# Reshaping an antibody interface against a VanZ-like protein

The target was a VanZ-like domain-containing protein from Phycisphaerae: MNSAHGPLRPLARIAFVLYTTALLTATHWPGFSVSGPIDRTDLVIHCGAFCIWACLFYLARFVGGTCPTRRLIWTGVVGICFAAFDESTQPLFQRVFDWWDLLADCVGVLFGLGLIASARRVWPMFRGDLGS

The starting binder was an antibody Fv: VH: DVQLQESGPSLVKPSQTLSLTCSVTGDSIFFHSWSWIRKFPGNRLEYMGYVKFGDFAYYNPSLKSRISITRDTSKNQYYLDLNSVTTEDTATYYCANIKYYYWGQGTLVTVSA VL: DIVLTQSPATLSVTPGNSVSLSCRASQSSVTVVHWYQQKSHESPRLLIKATSILESGIPSRFSGSGSGTDFTLSINSVETEDFGMYFCQQNLLFTLTFGGGTKLEIK

Predicted structure:
């Protein structure tokens, strides 16, 4: 069995599916909003949520096999496409498409890729889950 | 706090262009879609359209040939121009942000000879 | 075009009694509506978003319900400050339209 099928991978995939479902529910639920202490709390939440999404997608290993670089590339590509899908389908639920929300989602994905890349350089003993 | 304030003439003659300004404070108009809505004397509300990032605009098809909504981010203002008005365009005009449910106070514009 | 039909056009009520205002959508794809109140010489105020979510700062005597094409705004124990116009609104695919309104007045 290759490392893509280790004993913790089903848990990562379950966590990803549950997180993605919760995220889509929150972004598409009519009238749902989150307020916070700063004027653009919604952009921070978009960025943070998609950063977490990118990290979970990478750990779930749906694509790219055991190659860490290929997994990072696919995480970025799928993440940007998912962000576009997520935002462009919101008007079907009486929510507004907002270019700034899409930009925040994409920045979040890129920040997640940066975190994964940094973790690979700092924690080599755990490289089996993050790659090399 | 975000505040929207309409300004412009209260009386316009038929066939002229109705021009209104919405001044926004407390947020930048660079973000979001910014709308115009009017209320007729019979209390019917009509959504007129919006302008958003990149100066993209949407117009209600019933008004499409006569309406223009523009913005000036340096002044934090957006504008309504309604051409070839008739007495049927007499209404209270509101600027609004539909995503966050902000409304201006409204300005009554009367179209009469 | 999506049409929101409100009924009745006018509703007279004695303060302290409860009322329900109706909004019917012309298409089943309109799964939620939003409710606004407008008093004389004021801007519309959001009361309820997405059929049933009470906006912050709105008294709990306001409630909303509905499904399919039929939506209801309910006001328990109407107070004198509640008189005015009530509108339902939808924004499916940004096709934004308002209902014709219901005037709530003192009996």
């Amino acid at each position: 069995m290759n490392s893509a099928h280790g004993p913790l991978r089903p848990l990562a995939r379950i966590a990803f599916v549950l997180y993605t479902t919760a995220l889509l529910t929150a972004t598409h639920w009519p009238g749902f909003s989150v307020s916070g202490p700063i004027d653009r709390t919604d952009l921070v939440i978009h960025c943070g949520a998609f950063c977490i999404w990118a990290c979970l997608f990478y750990l779930a290993r749906f694509v790219g096999g055991t190659c860490p670089t290929r997994r990072l590339i696919w995480t970025g590509v799928v993440g940007i496409c998912f962000a576009a899908f997520d935002e462009s389908t919101q008007p079907l639920f009486q929510r507004v498409f907002d270019w700034w929300d899409l930009l925040a989602d994409c920045v979040g994905v890129l920040f997640g890729l940066g975190l994964i890349a940094s973790a690979r350089r700092v924690w080599p003993m755990f490289r089996g889950d993050l790659g090399s | 706090d975000v505040q929207l304030q309409e300004s412009g003439p209260s009386l316009v003659k038929p066939s002229q262009t109705l021009s209104l300004t919405c001044s926004v404070t407390g947020d930048s108009i660079f973000f979001h879609s910014w709308s115009w809505i009017r209320k007729f004397p019979g209390n019917r509300l009509e959504y007129m359209g919006y302008v958003k990032f990149g100066d993209f605009a949407y117009y209600n098809p019933s008004l499409k040939s006569r309406i223009s909504i523009t913005r000036d981010t340096s002044k934090n203002q957006y504008y309504l121009d309604l051409n070839s008005v008739t007495t049927e365009d007499t209404a209270t005009y509101y600027c609004a942000n539909i995503k966050y449910y902000y409304w201006g106070q409204g300005t009554l514009v009367t179209v009469s000879a | 075009d999506i049409v929101l039909t409100q009924s009745p056009a006018t509703l007279s009520v004695t303060p302290g009694n409860s009322v329900s205002l109706s909004c019917r959508a012309s298409q089943s794809s309109v799964t939620v509506v939003h409710w606004y109140q407008q008093k004389s010489h004021e801007s519309p105020r959001l009361l309820i978003k997405a059929t049933s979510i009470l906006e912050s700062g709105i008294p709990s005597r306001f409630s909303g319900s509905g499904s399919g094409t039929d939506f209801t705004l309910s006001i328990n124990s109407v107070e004198t400050e509640d008189f005015g116009m009530y509108f339902c609104q939808q924004n499916l695919l940004f096709t934004l339209t308002f209902g014709g309104g219901t005037k709530l007045e003192i009996k």

All structures and outcomes here were computed, so they are plausible predictions that no experiment has checked. Numbering runs sequentially along each chain, and antibody residues are labelled heavy or light.

At the outset, heavy Lys99 formed salt bridges with target Asp98 and Asp101, while heavy Phe53 and Phe31 lay against target Trp99 and Trp100, respectively. The light chain covered target Pro30, Gly31, Pro91, Leu92 and Gln94. Each variant was made from, and compared with, the best design so far, called the reference.

## Heavy CDR1, heavy CDR2 and light CDR3

Introducing heavy F30R with light L92I gave looser predicted binding. Heavy Phe30 had no stable partner, whereas light Leu92 had rested on target Leu92. The variant could not be placed reliably, leaving the cause unclear.

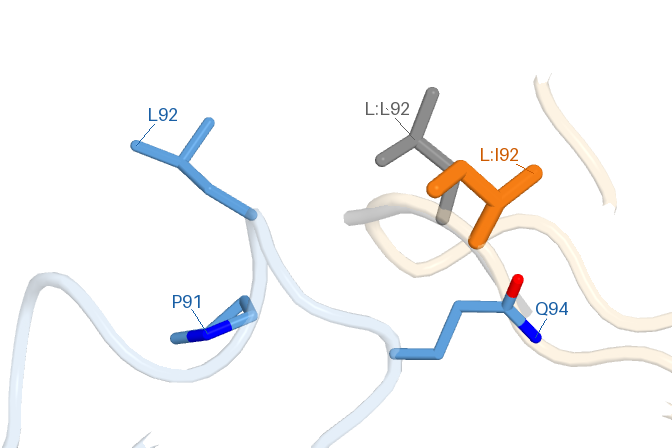
Light L92I near target Pro91, Leu92 and Gln94, with the old side chain gray, the new one orange and target residues blue. In every panel, a dashed line is a polar contact in that particular model; a bond that most other predictions lack is treated as absent in the text.

Predicted binding after heavy K52P/Y58F was stronger, and this variant became the reference. Position 52 went from grazing target Trp99 to grazing Phe97, and position 58 still had no lasting contact. Elsewhere, heavy Tyr100 gained a hydrogen bond to target Arg40, and light Phe94 met target Pro91. Proline may have reshaped the loop, but neither substitution was tested alone.

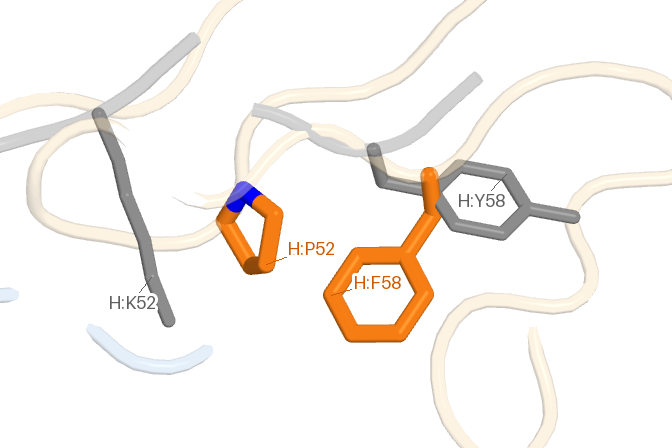
Heavy K52P/Y58F, with the old binder overlaid on the new pose.

Heavy Y50V left the modelled interaction about the same and was not kept. The tyrosine had only brushed target Val96, so shortening it probably cost little at this stage.

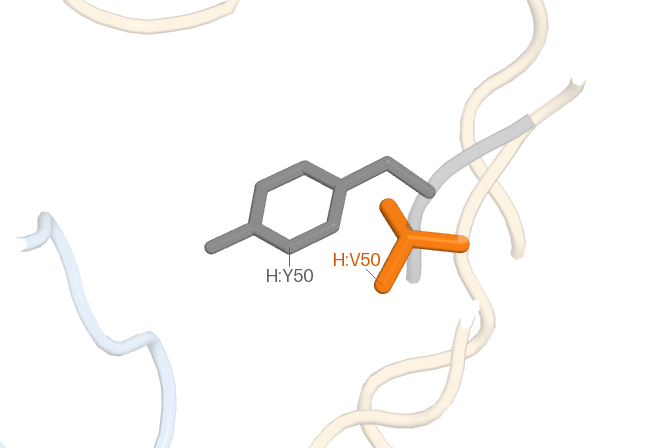
Heavy Y50V, with the old binder overlaid on the new pose.

With heavy S33A and light F94K, the prediction was much looser binding. Heavy Ser33 had skimmed target Val96, and light Phe94 had leaned on target Pro91. A charge may be unwelcome beside that nonpolar ring, but no dependable complex emerged, and neither substitution could be singled out.

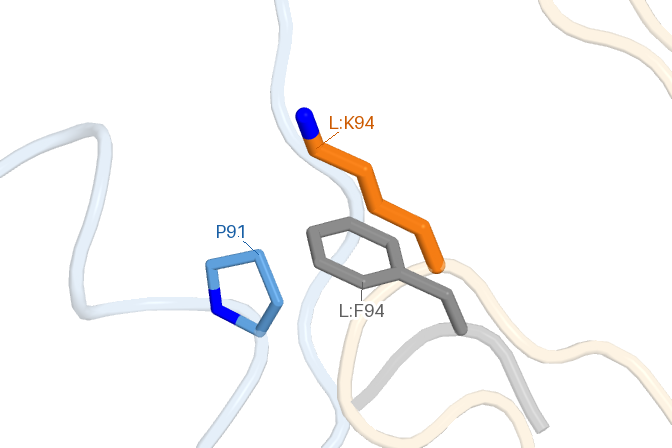
Light F94K beside target Pro91.

## The light chain around target Pro30 and Gln94

Computed binding after light V30Y/I53V was about the same, so the reference stood. Light Val30 had grazed target Gln94, and the larger tyrosine reached target Pro30. Meanwhile, light position 53 lost its contact with target Gly31, so gain and loss may have cancelled.

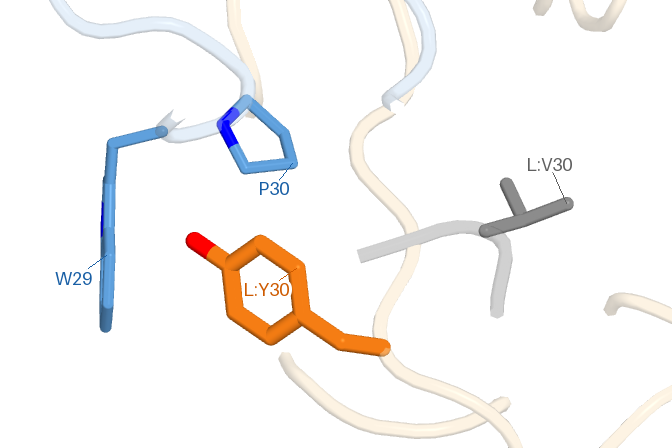
Light V30Y near target Trp29 and Pro30, with the old binder overlaid on the new pose.

Heavy F30I with light I53G left the predicted interaction essentially unchanged, and neither was kept. Heavy position 30 lost a glancing touch on target Trp99, and light position 53 again let go of target Gly31. Both contacts appeared dispensable in this reference.

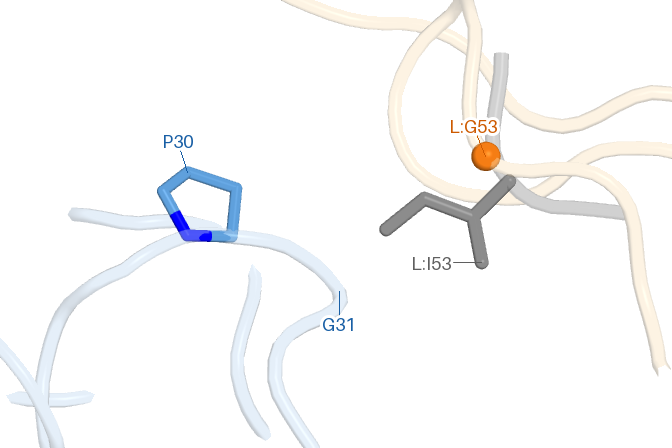
Light I53G near target Pro30 and Gly31.

Introducing light V32F produced tighter predicted binding and a new reference. Phenylalanine preserved valine's contacts with target Pro30 and Gln94, including the backbone hydrogen bond to Gln94, and also reached target Phe93. The larger ring probably filled this space better, although new heavy-chain contacts with target Asp39 and Arg40 may also have helped.

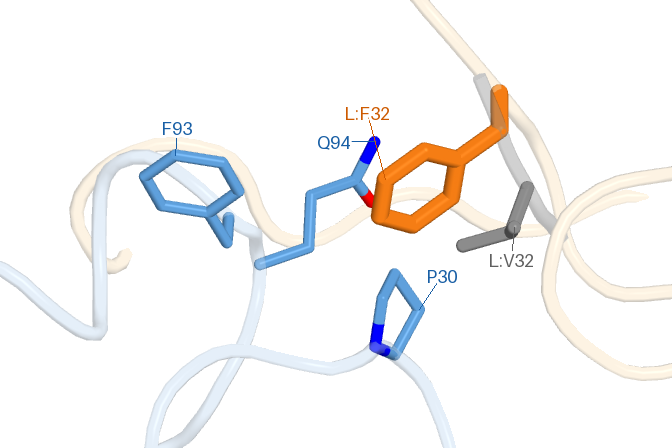
Light V32F among target Pro30, Phe93 and Gln94.

Predicted binding after heavy S28M with light N91D was far weaker, with no trustworthy bound arrangement. The original residues had made backbone hydrogen bonds to target Asp39 and Gln94, respectively. Such bonds can survive a substitution, but added bulk or an unpaired charge might have displaced the loops that held them.

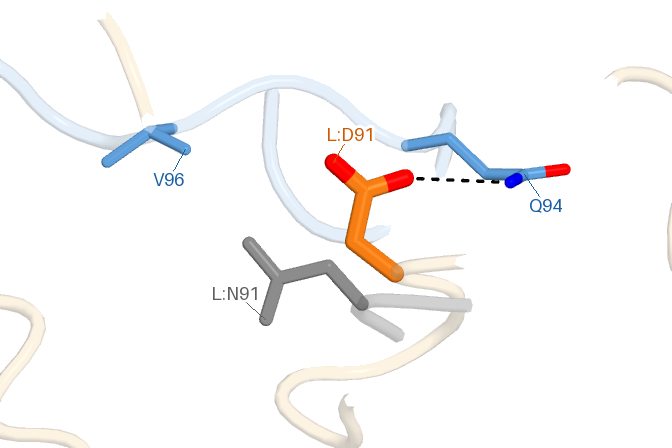
Light N91D near target Gln94 and Val96.

## Around target Asp39 and Pro91

Heavy D27R strengthened the modelled interaction and was carried forward. The aspartate had sat against target Asp39, bringing like charges together, whereas arginine formed a salt bridge with it. Turning repulsion into attraction was the likeliest explanation, though heavy Tyr50 also gained packing and a hydrogen bond with target Trp99.

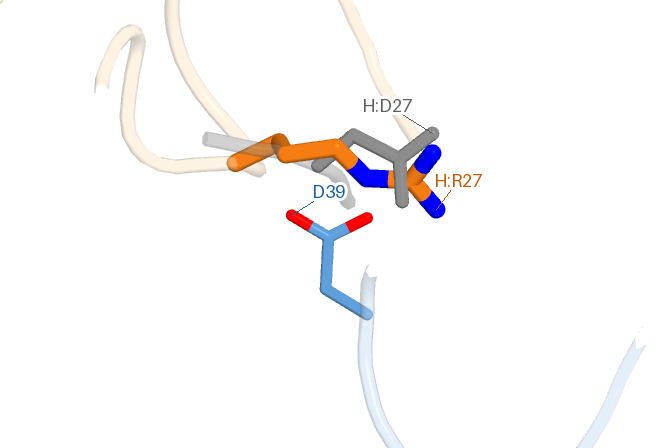
Heavy D27R beside target Asp39.

With light L92Y/F94S, predicted binding tightened, and both substitutions joined the reference. Tyrosine maintained the contact with target Leu92. Serine gave up phenylalanine's contact with target Phe97 and merely brushed Pro91. Light Leu93 recovered a backbone hydrogen bond to target Pro91, lost in the preceding step, and heavy Ile98 met target Val96. Together, the pair may have let the binder settle better.

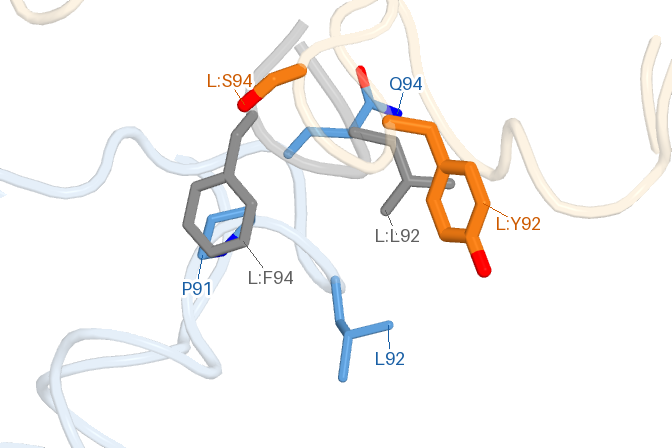
Light L92Y/F94S near target Pro91, Leu92 and Gln94, with the old binder overlaid on the new pose.

Computed binding after heavy Y100R was about the same, and tyrosine stayed. It had lain against target Arg40 and hydrogen-bonded to it. Arginine made a salt bridge with target Asp42 but put positive charge near Arg40, plausibly offsetting the benefit.

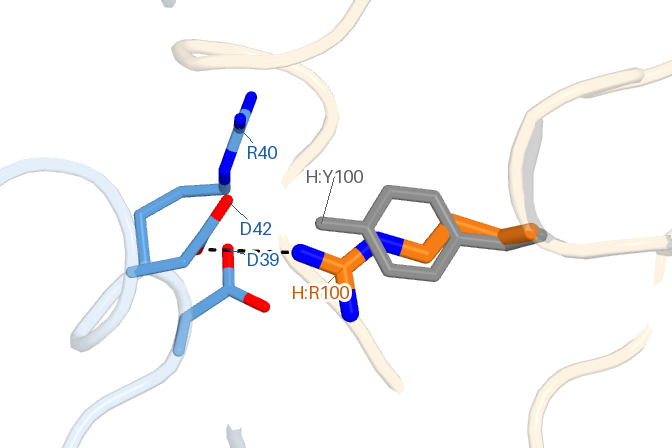
Heavy Y100R near target Asp39, Arg40 and Asp42.

Heavy F30T/H32N weakened the predicted interaction. By now heavy Phe30 rested on target Trp100, while heavy His32 touched target Asp39 and Arg40 and hydrogen-bonded to the former. The smaller replacements made only faint contacts, suggesting that they left this surface poorly covered.

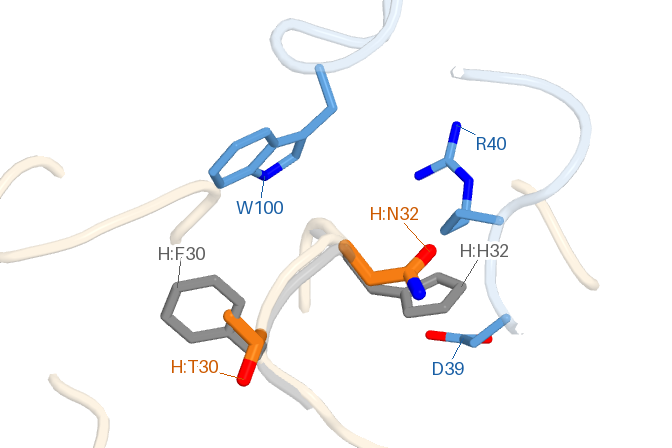
Heavy F30T/H32N near target Asp39, Arg40 and Trp100.

Introducing heavy R27S/S33R loosened modelled binding. At position 27, a hydrogen bond replaced the salt bridge to target Asp39. Position 33, previously grazing target Asp98, now engaged target Val96 and the Phe97 backbone. These gains apparently did not cover the losses, which included heavy Tyr50's hold on target Trp99.

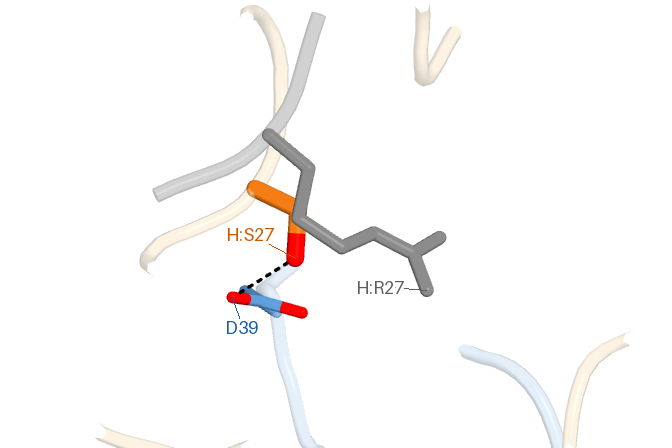
Heavy R27S beside target Asp39.

## The target's tryptophan pair and the light-chain loops

Predicted binding after heavy F53K with light L93V was weaker. Heavy Phe53 had spanned target Trp99 and Trp100, but lysine held neither, and heavy Tyr50 and Pro52 also lost Trp99. Light Val93 kept the backbone hydrogen bond to target Pro91 but no longer nestled against it. Reduced nonpolar contact at either site could explain the result.

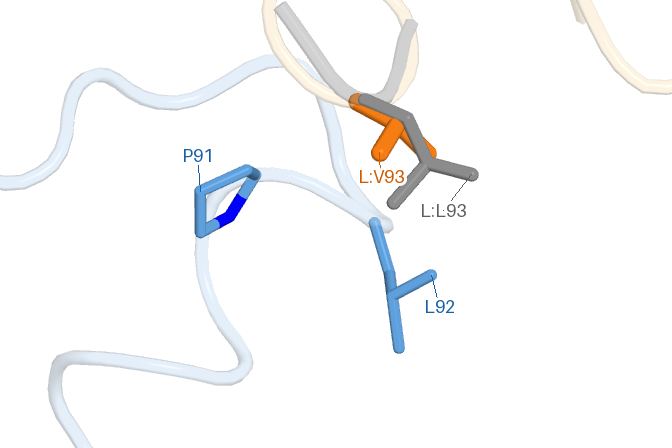
Light L93V beside target Pro91 and Leu92.

Light S29V greatly weakened the computed interaction. Neither residue touched the target consistently, so direct contacts did not explain this. Nearby light Phe32 lost target Pro30 and its backbone hydrogen bond to target Gln94, hinting that the branched valine had disturbed the loop.

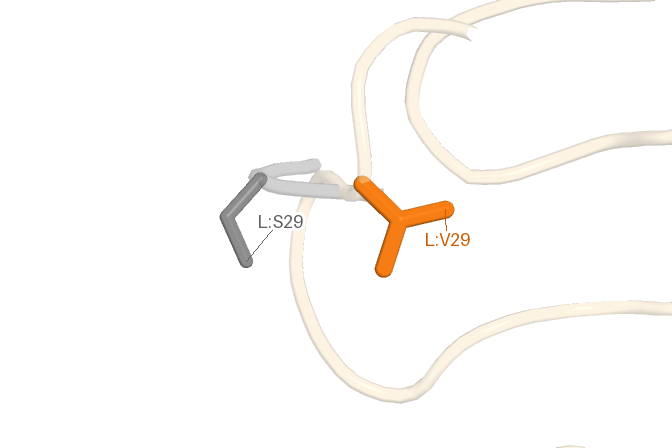
Light S29V, with the old binder overlaid on the new pose.

With heavy P52L, predicted binding became much looser. Proline had contacted target Trp99 and made a backbone hydrogen bond to Trp100. Leucine touched both tryptophans but lacked that bond, and heavy Phe53 lost Trp99. Proline's constraint on the backbone probably mattered more than extra hydrophobic bulk.

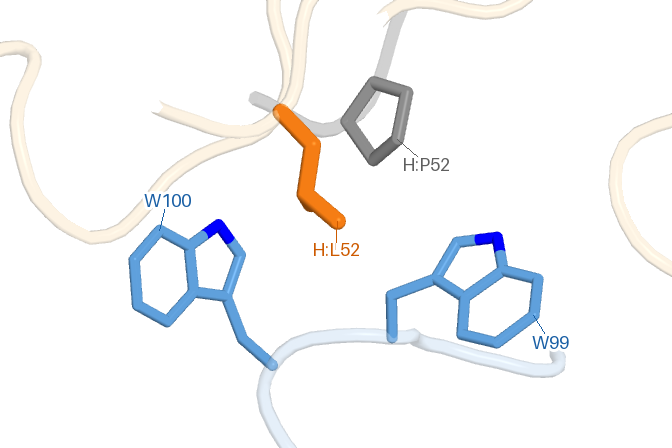
Heavy P52L beside target Trp99 and Trp100.

## The whole interface

The best design combined heavy D27R/K52P/Y58F with light V32F/L92Y/F94S. Its interface was modelled with confidence, and its predicted binding was far stronger than at the start.

Its sequence was: VH: DVQLQESGPSLVKPSQTLSLTCSVTGRSIFFHSWSWIRKFPGNRLEYMGYVPFGDFAFYNPSLKSRISITRDTSKNQYYLDLNSVTTEDTATYYCANIKYYYWGQGTLVTVSA VL: DIVLTQSPATLSVTPGNSVSLSCRASQSSVTFVHWYQQKSHESPRLLIKATSILESGIPSRFSGSGSGTDFTLSINSVETEDFGMYFCQQNYLSTLTFGGGTKLEIK

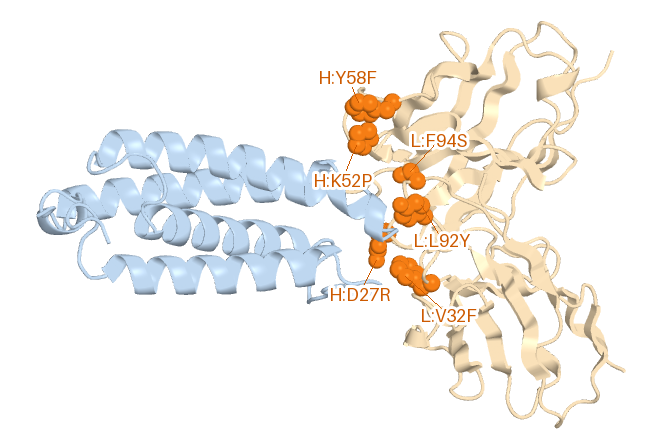
The final complex, with the target pale blue, the binder pale orange and side chains that differ from the start as orange spheres.

The predictions favored positive side chains opposite the target's aspartates: heavy Arg27 at Asp39, and the never-varied heavy Lys99 at Asp98 and Asp101. Around target Trp99 and Trp100, they favored aromatic rings, including heavy Phe31 and Phe53, alongside a rigid heavy Pro52. Heavy His32 and Tyr100 supplied hydrogen-bonding rings at target Asp39 and Arg40.

On the light chain, they favored an aromatic Phe32 against target Pro30 and Gln94, and the light Tyr92, Leu93 and Ser94 combination beside target Pro91 and Leu92. Backbone hydrogen bonds to target Gln94 and Pro91 accompanied this packing.

They argued against a negative charge facing target Asp39, stripping rings from around the target's tryptophans, leucine at heavy position 52 and valine at light position 29. Extra positive charge beside target Arg40 brought no predicted gain.